# Reshaping a nanobody against the ribonuclease VapC

We begin with a nanobody resting against a mostly helical patch of VapC, a bacterial ribonuclease. Every structure and binding effect you will meet here is computed, not measured.

Our target: MANTAIHLDTCFLIRALVPGTEQDRRLRQWLREGQPLCMTSIAWTEFLCGPLKPEELVLAEQIVTVRIDYSEQDARRAAEFFNATGRRRGTLADCMIAASARERGAALVTMNVQDFQCFESFGLKLA

Our starting binder: QVQLVETGGGLVQPGGSLRLSCTASGFTSGNVFMTWYRQAPGKQRELVAVINWLNGKKNYTDSVRGRFTISRDNTKNMVYLQMNSLKPEDTAVYYCNVWFDDSWGQGTQVTVSS

Predicted starting complex, target first:
């Protein structure tokens, strides 16, 4: 019924491009099911900062079919997350990624669950 | 089990064109991406092009973008690589494959020689 959108973080995508990993297996299943896979522009930027092999970029562009622009509403939510979790400047990108997923009712898939757990009480779904 | 047979290679002068064909069978397990790879002597196999079999979306490495076109024929379970404006550095054995599959065909030799 409800297709919860899947947002990937950067580290998950990098690991999913390594054959045989848990992330690889999860990614392949979503692709077989036709599940749209999304990344915020923030996470996509981190991925593009590399280093990347040309193969990785070509495949990632095919895998991540929805690349989400960062909106004013996302910015307001990210600021709320940042202010509510200690105003630590090293966490701003995480706040932005979390906010984008939260605003869309999406589940964030990450290898760094501990970095995002603080946002669950504010409505972030972690998968 | 996916089975892949490549044809269409040959000798061509720089600037020339070739069309490679790949017959794919066993392509019913939900594998989504069909790819072309190439391997030059003494080099690692490298990705050239990818097509999403279900929706037809395509992507290419920068070295071939604008010169090569991947396409498909759903009625014959075939994938093609149209190679235009060929350069000596395109010389390689070309393989089609399903993304991340460990099984490879014999490939087809493309030689671009002045």
């Amino acid at each position: 019924m409800a297709n919860t959108a899947i947002h990937l973080d950067t580290c998950f995508l990098i690991r999913a491009l390594v054959p045989g990993t848990e992330q690889d297996r999860r990614l392949r299943q979503w692709l077989r099911e036709g599940q749209p896979l999304c990344m915020t522009s923030i996470a996509w930027t981190e991925f593009l900062c590399g280093p990347l092999k040309p193969e990785e970029l070509v495949l990632a562009e095919q895998i991540v079919t929805v690349r989400i622009d960062y909106s004013e509403q996302d910015a307001r939510r990210a600021a709320e997350f940042f202010n509510a979790t200690g105003r630590r400047r090293g966490t701003l990108a995480d706040c932005m990624i979390a906010a984008s997923a939260r605003e869309r009712g999406a589940a964030l898939v990450t290898m760094n669950v501990q970095d995002f757990q603080c946002f669950e009480s504010f409505g972030l779904k972690l998968a | 089990q996916v089975q892949l047979v490549e044809t269409g290679g040959g000798l061509v002068q720089p600037g020339g064109s070739l069309r490679l064909s790949c017959t794919a069978s066993g392509f019913t397990s939900g594998n989504v991406f069909m790819t072309w790879y190439r391997q030059a002597p003494g080099k690692q196999r490298e990705l050239v092009a990818v097509i999403n079999w279900l929706n037809g979306k395509k992507n290419y490495t920068d070295s071939v973008r604008g010169r090569f076109t991947i396409s498909r024929d759903n009625t014959k379970n075939m994938v093609y690589l149209q190679m235009n404006s060929l350069k000596p550095e395109d010389t390689a054995v070309y393989y089609c494959n399903v993304w991340f599959d460990d099984s490879w065909g014999q490939g087809t030799q493309v030689t671009v020689s002045s």

Numbering runs sequentially along each chain, without an antibody scheme. In the binder's CDR3 loop, Trp99 lies against target Leu31, Leu59 and Ile63, while Phe100 reaches toward target Pro19. Phe33 in CDR1 and Asn59 in CDR2 both meet target Gln62. The framework joins in too, with Tyr37 and Leu47 at target Glu55. Each mutant is built on the best binder so far, our working design.

## Glycine 30 to glutamate, tryptophan 99 to valine

Gly30 only brushes target Arg32. Trp99 adds to its hydrophobic contacts a backbone hydrogen bond to target Arg28. We change both, and what follows for predicted binding is severe impairment. No reliable pose emerges. Valine may be too small to replace the ring, though glutamate could also be responsible.

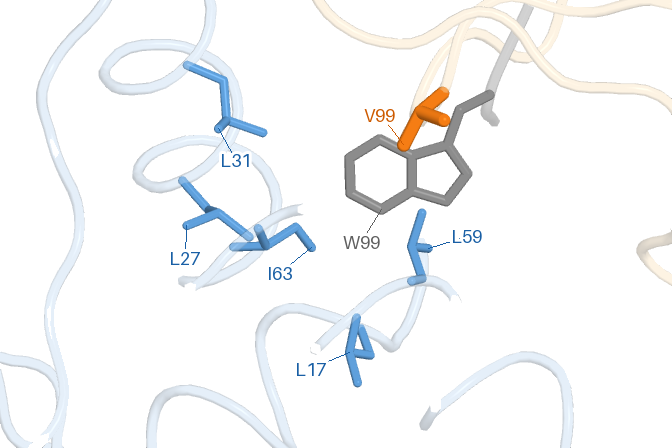
Tryptophan 99 to valine, with the old side chain gray, the new one orange, and target residues including Leu31, Leu59 and Ile63 blue. Each close-up shows one of several predicted models, with close polar atoms joined by dashes; the discussion ignores those that don't recur across predictions.

## Serine 29 to valine, phenylalanine 100 to tyrosine

Ser29 grazes target Arg32, and Phe100 rests on target Leu17, Pro19, Asp24 and Arg28. Predicted affinity after these mutations stands far below the working design's. The binder cannot be placed with confidence, so we cannot tell whether the added hydroxyl or the valine is at fault.

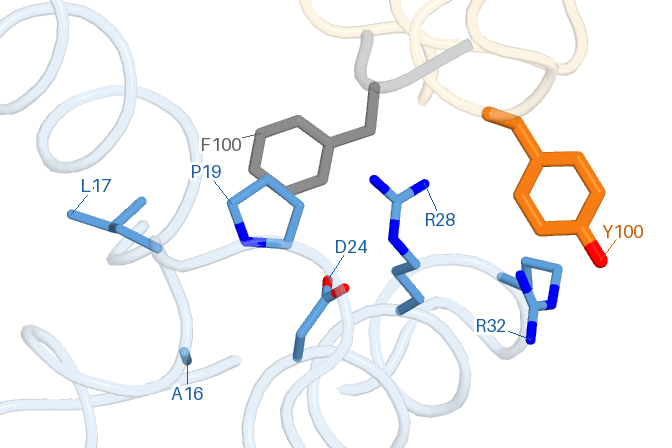
Phenylalanine 100 to tyrosine, overlaid on the earlier pose near target Pro19, Asp24 and Arg28.

## Asparagine 31 to glycine

The binder's Asn31, in CDR1, has no lasting contact with the target. We assess the glycine mutant, and its modelled binding is stronger than the working design's, so we carry it forward. Gly31 makes no steady contact either, but binder Leu54 now meets target Arg32, while Asn59 stops leaning on target Gln62. Perhaps glycine's flexible backbone lets the loop settle more comfortably.

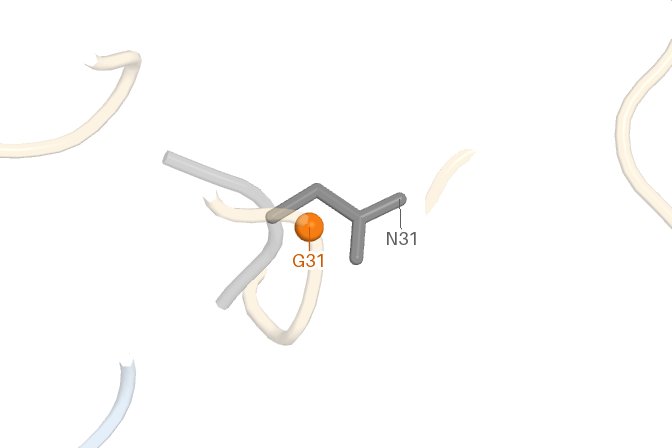
Asparagine 31 to glycine, with no target residue near enough to draw.

## Asparagine 52 to glutamine

Asn52, in CDR2, just reaches target Gln62. This mutant's affinity is estimated to be far lower than the working design's, and its placement is uncertain. So light a contact does not explain the loss; possibly the longer side chain disturbs the loop.

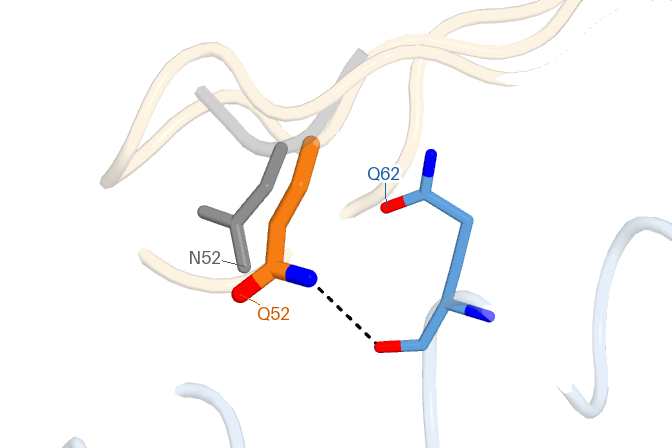
Asparagine 52 to glutamine, beside target Gln62.

## Isoleucine 51 to threonine, asparagine 59 to glutamine

Ile51 skims target Gln62. Asn59 sits against target Val58, hydrogen bonding to its backbone and to target Glu61. With both changed, the computed result is a large impairment, without a dependable pose. Glutamine keeps the amide, but its extra length may misplace it, and threonine may unsettle the fold.

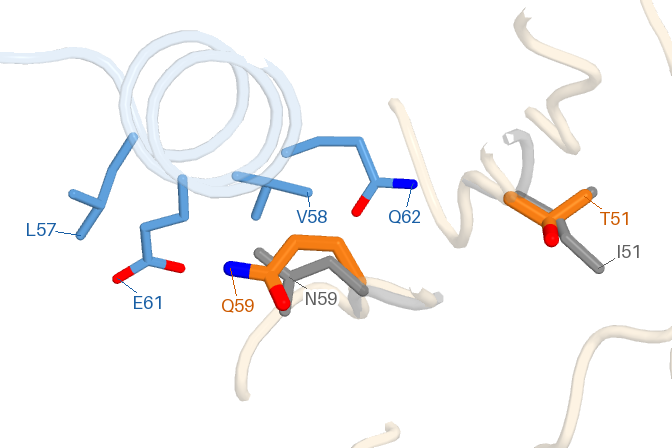
Asparagine 59 to glutamine and isoleucine 51 to threonine, overlaid on the earlier pose near target Val58, Glu61 and Gln62.

## Asparagine 59 to tyrosine, phenylalanine 100 to serine

Asn59 holds those same hydrogen bonds, and Phe100 now covers target Leu17, Pro19 and Asp24. Expected affinity after this pair stands far beneath the working design's. We get no trustworthy structure. Losing either the amide or the ring's packing could account for it.

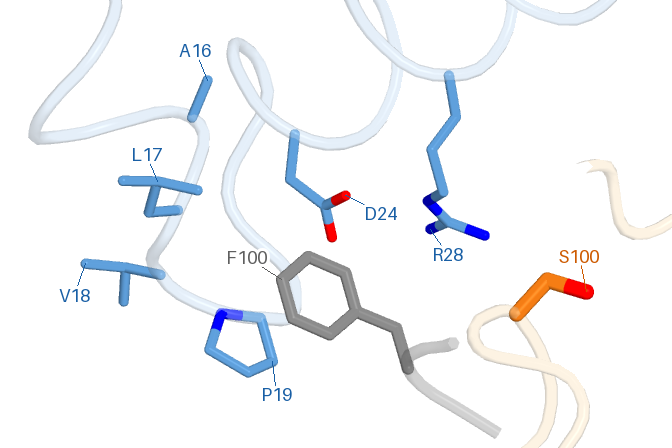
Phenylalanine 100 to serine, overlaid on the earlier pose near target Leu17, Pro19 and Asp24.

## Isoleucine 51 to threonine, phenylalanine 100 to leucine

Here we replace Ile51, at the fringe of target Gln62, along with the ring over target Pro19. This mutant's predicted binding is much weaker than the working design's, and its pose is unresolved. Leucine keeps position 100 hydrophobic, but we cannot separate its effect from threonine's.

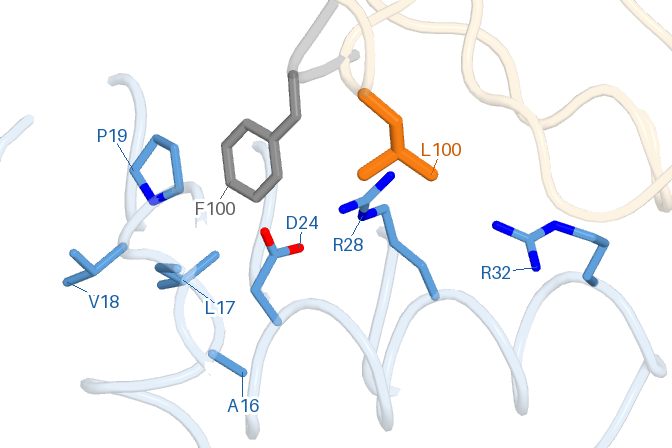
Phenylalanine 100 to leucine, overlaid on the earlier pose near target Leu17, Pro19 and Asp24.

## Phenylalanine 33 to threonine, isoleucine 51 to threonine, leucine 54 to tyrosine

Phe33 contacts target Leu31, Gln62 and Ile63. Ile51 grazes target Gln62, and Leu54 leans on target Arg32. The mutant's affinity is estimated to be far lower than the working design's, with no convincing pose. Shrinking position 33 may cost hydrophobic contact, although any of these mutations could contribute.

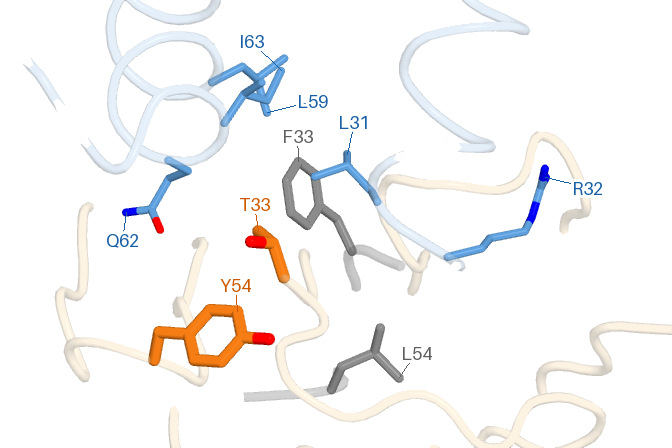
Phenylalanine 33 to threonine and leucine 54 to tyrosine, near target Leu31, Arg32 and Gln62.

## Lysine 58 to histidine

The binder's Lys58 hardly touches target Gln62. We change it alone, and what follows is a predicted impairment. His58 gains a backbone hydrogen bond to target Gln62, and Asn59 packs there again. But Lys57 loses its own backbone bond to that residue, Leu47 leaves target Leu59, and Leu54 leaves target Arg32. The gains apparently do not repay the losses.

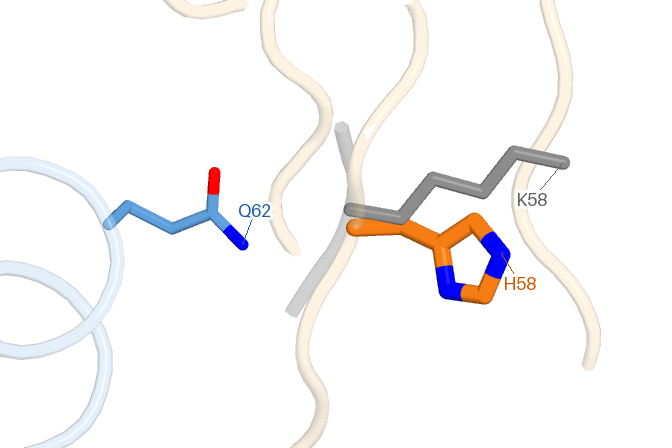
Lysine 58 to histidine, beside target Gln62.

## Phenylalanine 33 to leucine, isoleucine 51 to threonine, asparagine 52 to tyrosine

Phe33 spans target Leu31, Gln62 and Ile63, while Ile51 and Asn52 brush that same glutamine. Computed affinity after these mutations stands far below the working design's, and the pose is unreliable. Notice that every mutant with Thr51 so far has fared badly, which makes it a suspect, though it always has company.

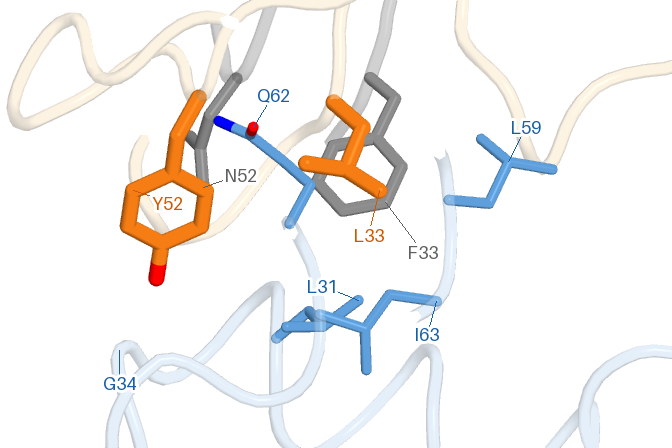
Phenylalanine 33 to leucine and asparagine 52 to tyrosine, near target Leu31, Gln62 and Ile63.

## Phenylalanine 33 to leucine, isoleucine 51 to valine, leucine 54 to isoleucine

We return to Phe33 and Ile51, by target Gln62, and Leu54, on target Arg32. The mutant's modelled binding is weaker than the working design's. Leu33 retains only target Gln62, and neither Val51 nor Ile54 holds a steady contact. Val32 comes off target Arg32, Tyr37 stops packing against target Glu55, and Lys57 loses its bond to target Gln62. Together, these changes in shape seem to loosen the fit.

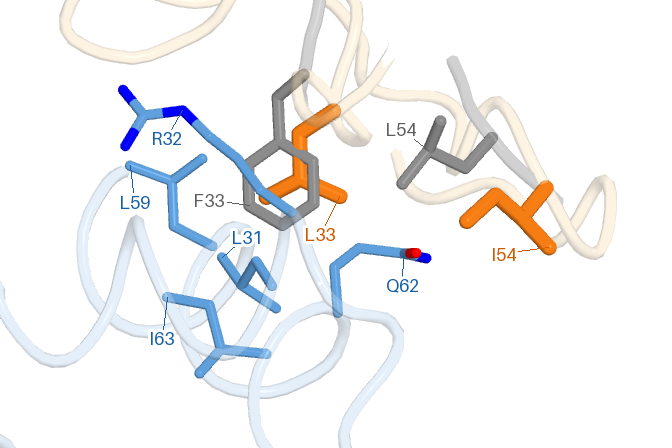
Phenylalanine 33 to leucine and leucine 54 to isoleucine, near target Leu31, Arg32 and Gln62.

## Glycine 30 to tyrosine, phenylalanine 33 to aspartate, asparagine 52 to lysine

Gly30 now makes a backbone hydrogen bond to target Arg32. Phe33 covers target Leu31, Ile63 and Gln62, the last of which Asn52 skims. This mutant's affinity is estimated to be much lower than the working design's. No clear pose results. A charge against hydrophobic side chains is probably costly, but the aspartate is not tested alone.

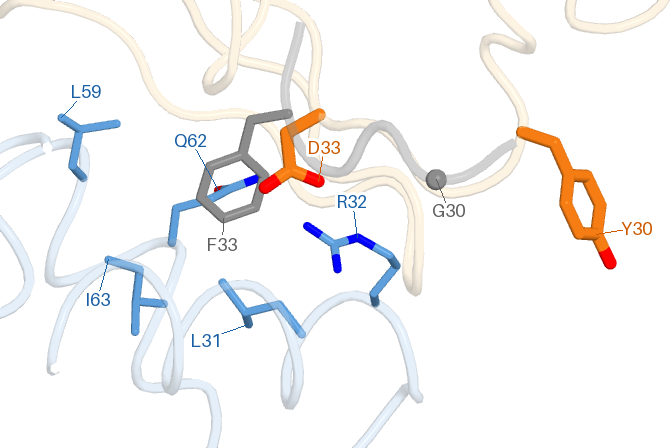
Phenylalanine 33 to aspartate and glycine 30 to tyrosine, overlaid on the earlier pose near target Leu31, Arg32 and Ile63.

## Lysine 58 to glutamine, tryptophan 99 to phenylalanine, phenylalanine 100 to asparagine

Lys58 grazes target Gln62. Trp99 currently lies on target Arg28, Leu59 and Ile63, and Phe100 on target Leu17, Pro19 and Asp24. We change all three, and what follows for predicted binding is enhancement. This becomes our working design.

Gln58 stays peripheral. Phe99 nestles among target Leu17, Leu27, Arg28 and Leu59. Asn100 still touches target Pro19 and Asp24, and hydrogen bonds to that aspartate and the backbone of target Ala16. Meanwhile, Tyr37 releases target Glu55, and Leu54 releases target Arg32. Plausibly the smaller ring suits the leucines while the amide satisfies polar groups that phenylalanine cannot, but the credit belongs to the set.

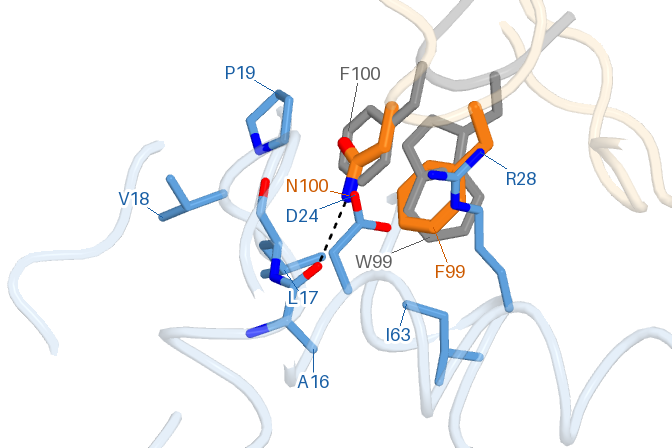
Tryptophan 99 to phenylalanine and phenylalanine 100 to asparagine, near target Ala16, Leu17, Pro19 and Asp24.

## Phenylalanine 33 to leucine, isoleucine 51 to valine

Phe33 still meets target Leu31, Gln62 and Ile63, and Ile51 still brushes target Gln62. Predicted affinity after this pair stands above the working design's, so we keep both. Leu33 holds target Leu31 and Gln62, while Phe99 takes over target Ile63. Val51 remains marginal, Leu47 gains a backbone hydrogen bond to target Glu55, and Asn59 regains target Gln62.

Why did this pair lose earlier? It then came with Ile54 and lacked the mutations at 58, 99 and 100. Either difference could matter.

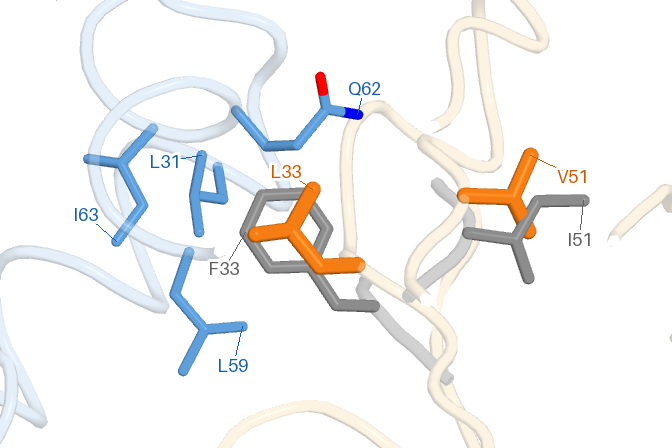
Phenylalanine 33 to leucine and isoleucine 51 to valine, near target Leu31, Gln62 and Ile63.

## Asparagine 59 to aspartate, phenylalanine 99 to leucine

Asn59 bonds to the target's Val58 backbone and Glu61. Phe99 contacts target Leu17, Leu27, Arg28, Leu59 and Ile63. This mutant's computed binding is far weaker than the working design's, with no credible pose. Aspartate lacks the amide's donor and may repel target Glu61, while leucine may underfill the ring's space.

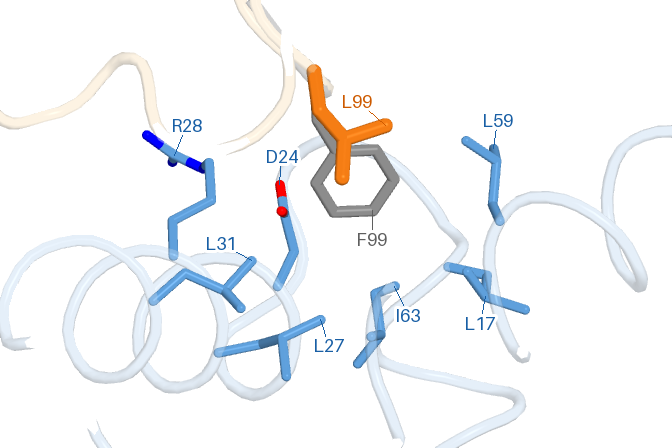
Phenylalanine 99 to leucine, among target Leu17, Leu27, Leu59 and Ile63.

## Glycine 31 to leucine, asparagine 59 to tryptophan

Binder Gly31 now shares a backbone-to-backbone hydrogen bond with target Leu31, and Asn59 engages target Val58, Glu61 and Gln62. The mutant's affinity is estimated to be far lower than the working design's. The new leucine finds no stable partner, and Trp59 merely rests on target Val58. Val32 gains target Leu31, but Leu47 and Val50 leave target Leu59, and Leu47 loses its bond to target Glu55. Bulk seems a poor substitute for these hydrogen bonds.

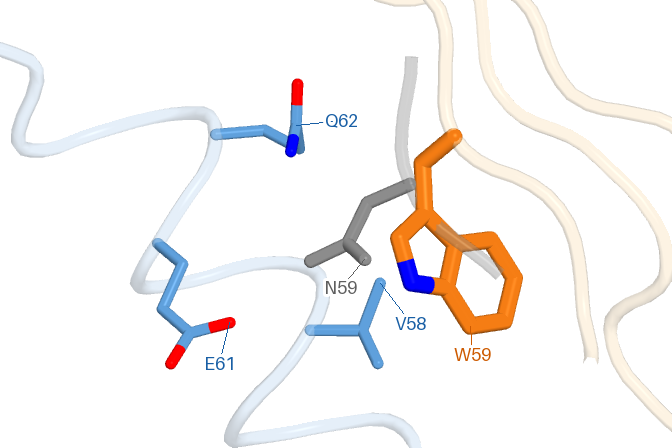
Asparagine 59 to tryptophan, near target Val58, Glu61 and Gln62.

## What this target wants

Our best design carries Gly31, Leu33, Val51, Gln58, Phe99 and Asn100. It is predicted to bind far better than the start, with a confidently modelled interface.

Its sequence: QVQLVETGGGLVQPGGSLRLSCTASGFTSGGVLMTWYRQAPGKQRELVAVVNWLNGKQNYTDSVRGRFTISRDNTKNMVYLQMNSLKPEDTAVYYCNVFNDDSWGQGTQVTVSS

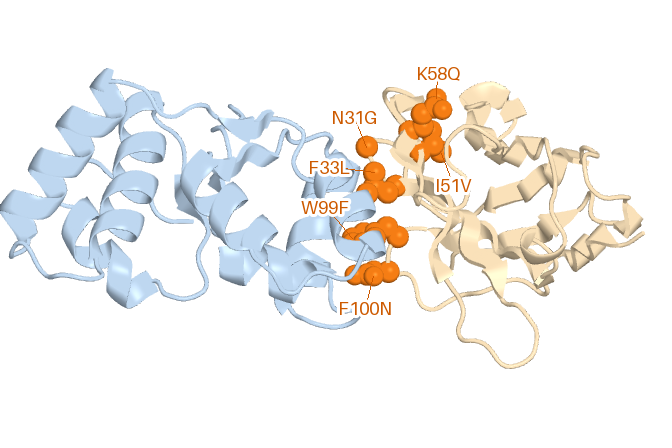
The final complex, with the target pale blue, the binder pale orange, and side chains that differ from the start as orange spheres.

The predictions favor a hydrophobic center: an aromatic ring at binder position 99 among the target's leucines, Leu33 beside target Leu31 when Phe99 is present, and Leu47 and Val50 against target Leu59.

Around that center, they favor short amides. Asn59 bonds to the target's Val58 backbone and Glu61, and Asn100 to the target's Asp24 and the backbones of its Ala16 and Leu17. Binder Asp101 adds a salt bridge with target Arg28, and Lys57 a backbone bond to target Gln62. Glycine at binder position 31 is the only improvement shown by itself.

They disfavor Gln52 and His58, each tested alone. With less certainty, because these mutations come in combinations, they also advise against replacing Asn59, giving up the ring at 99, placing threonine at 51, or putting a polar or charged side chain at 33.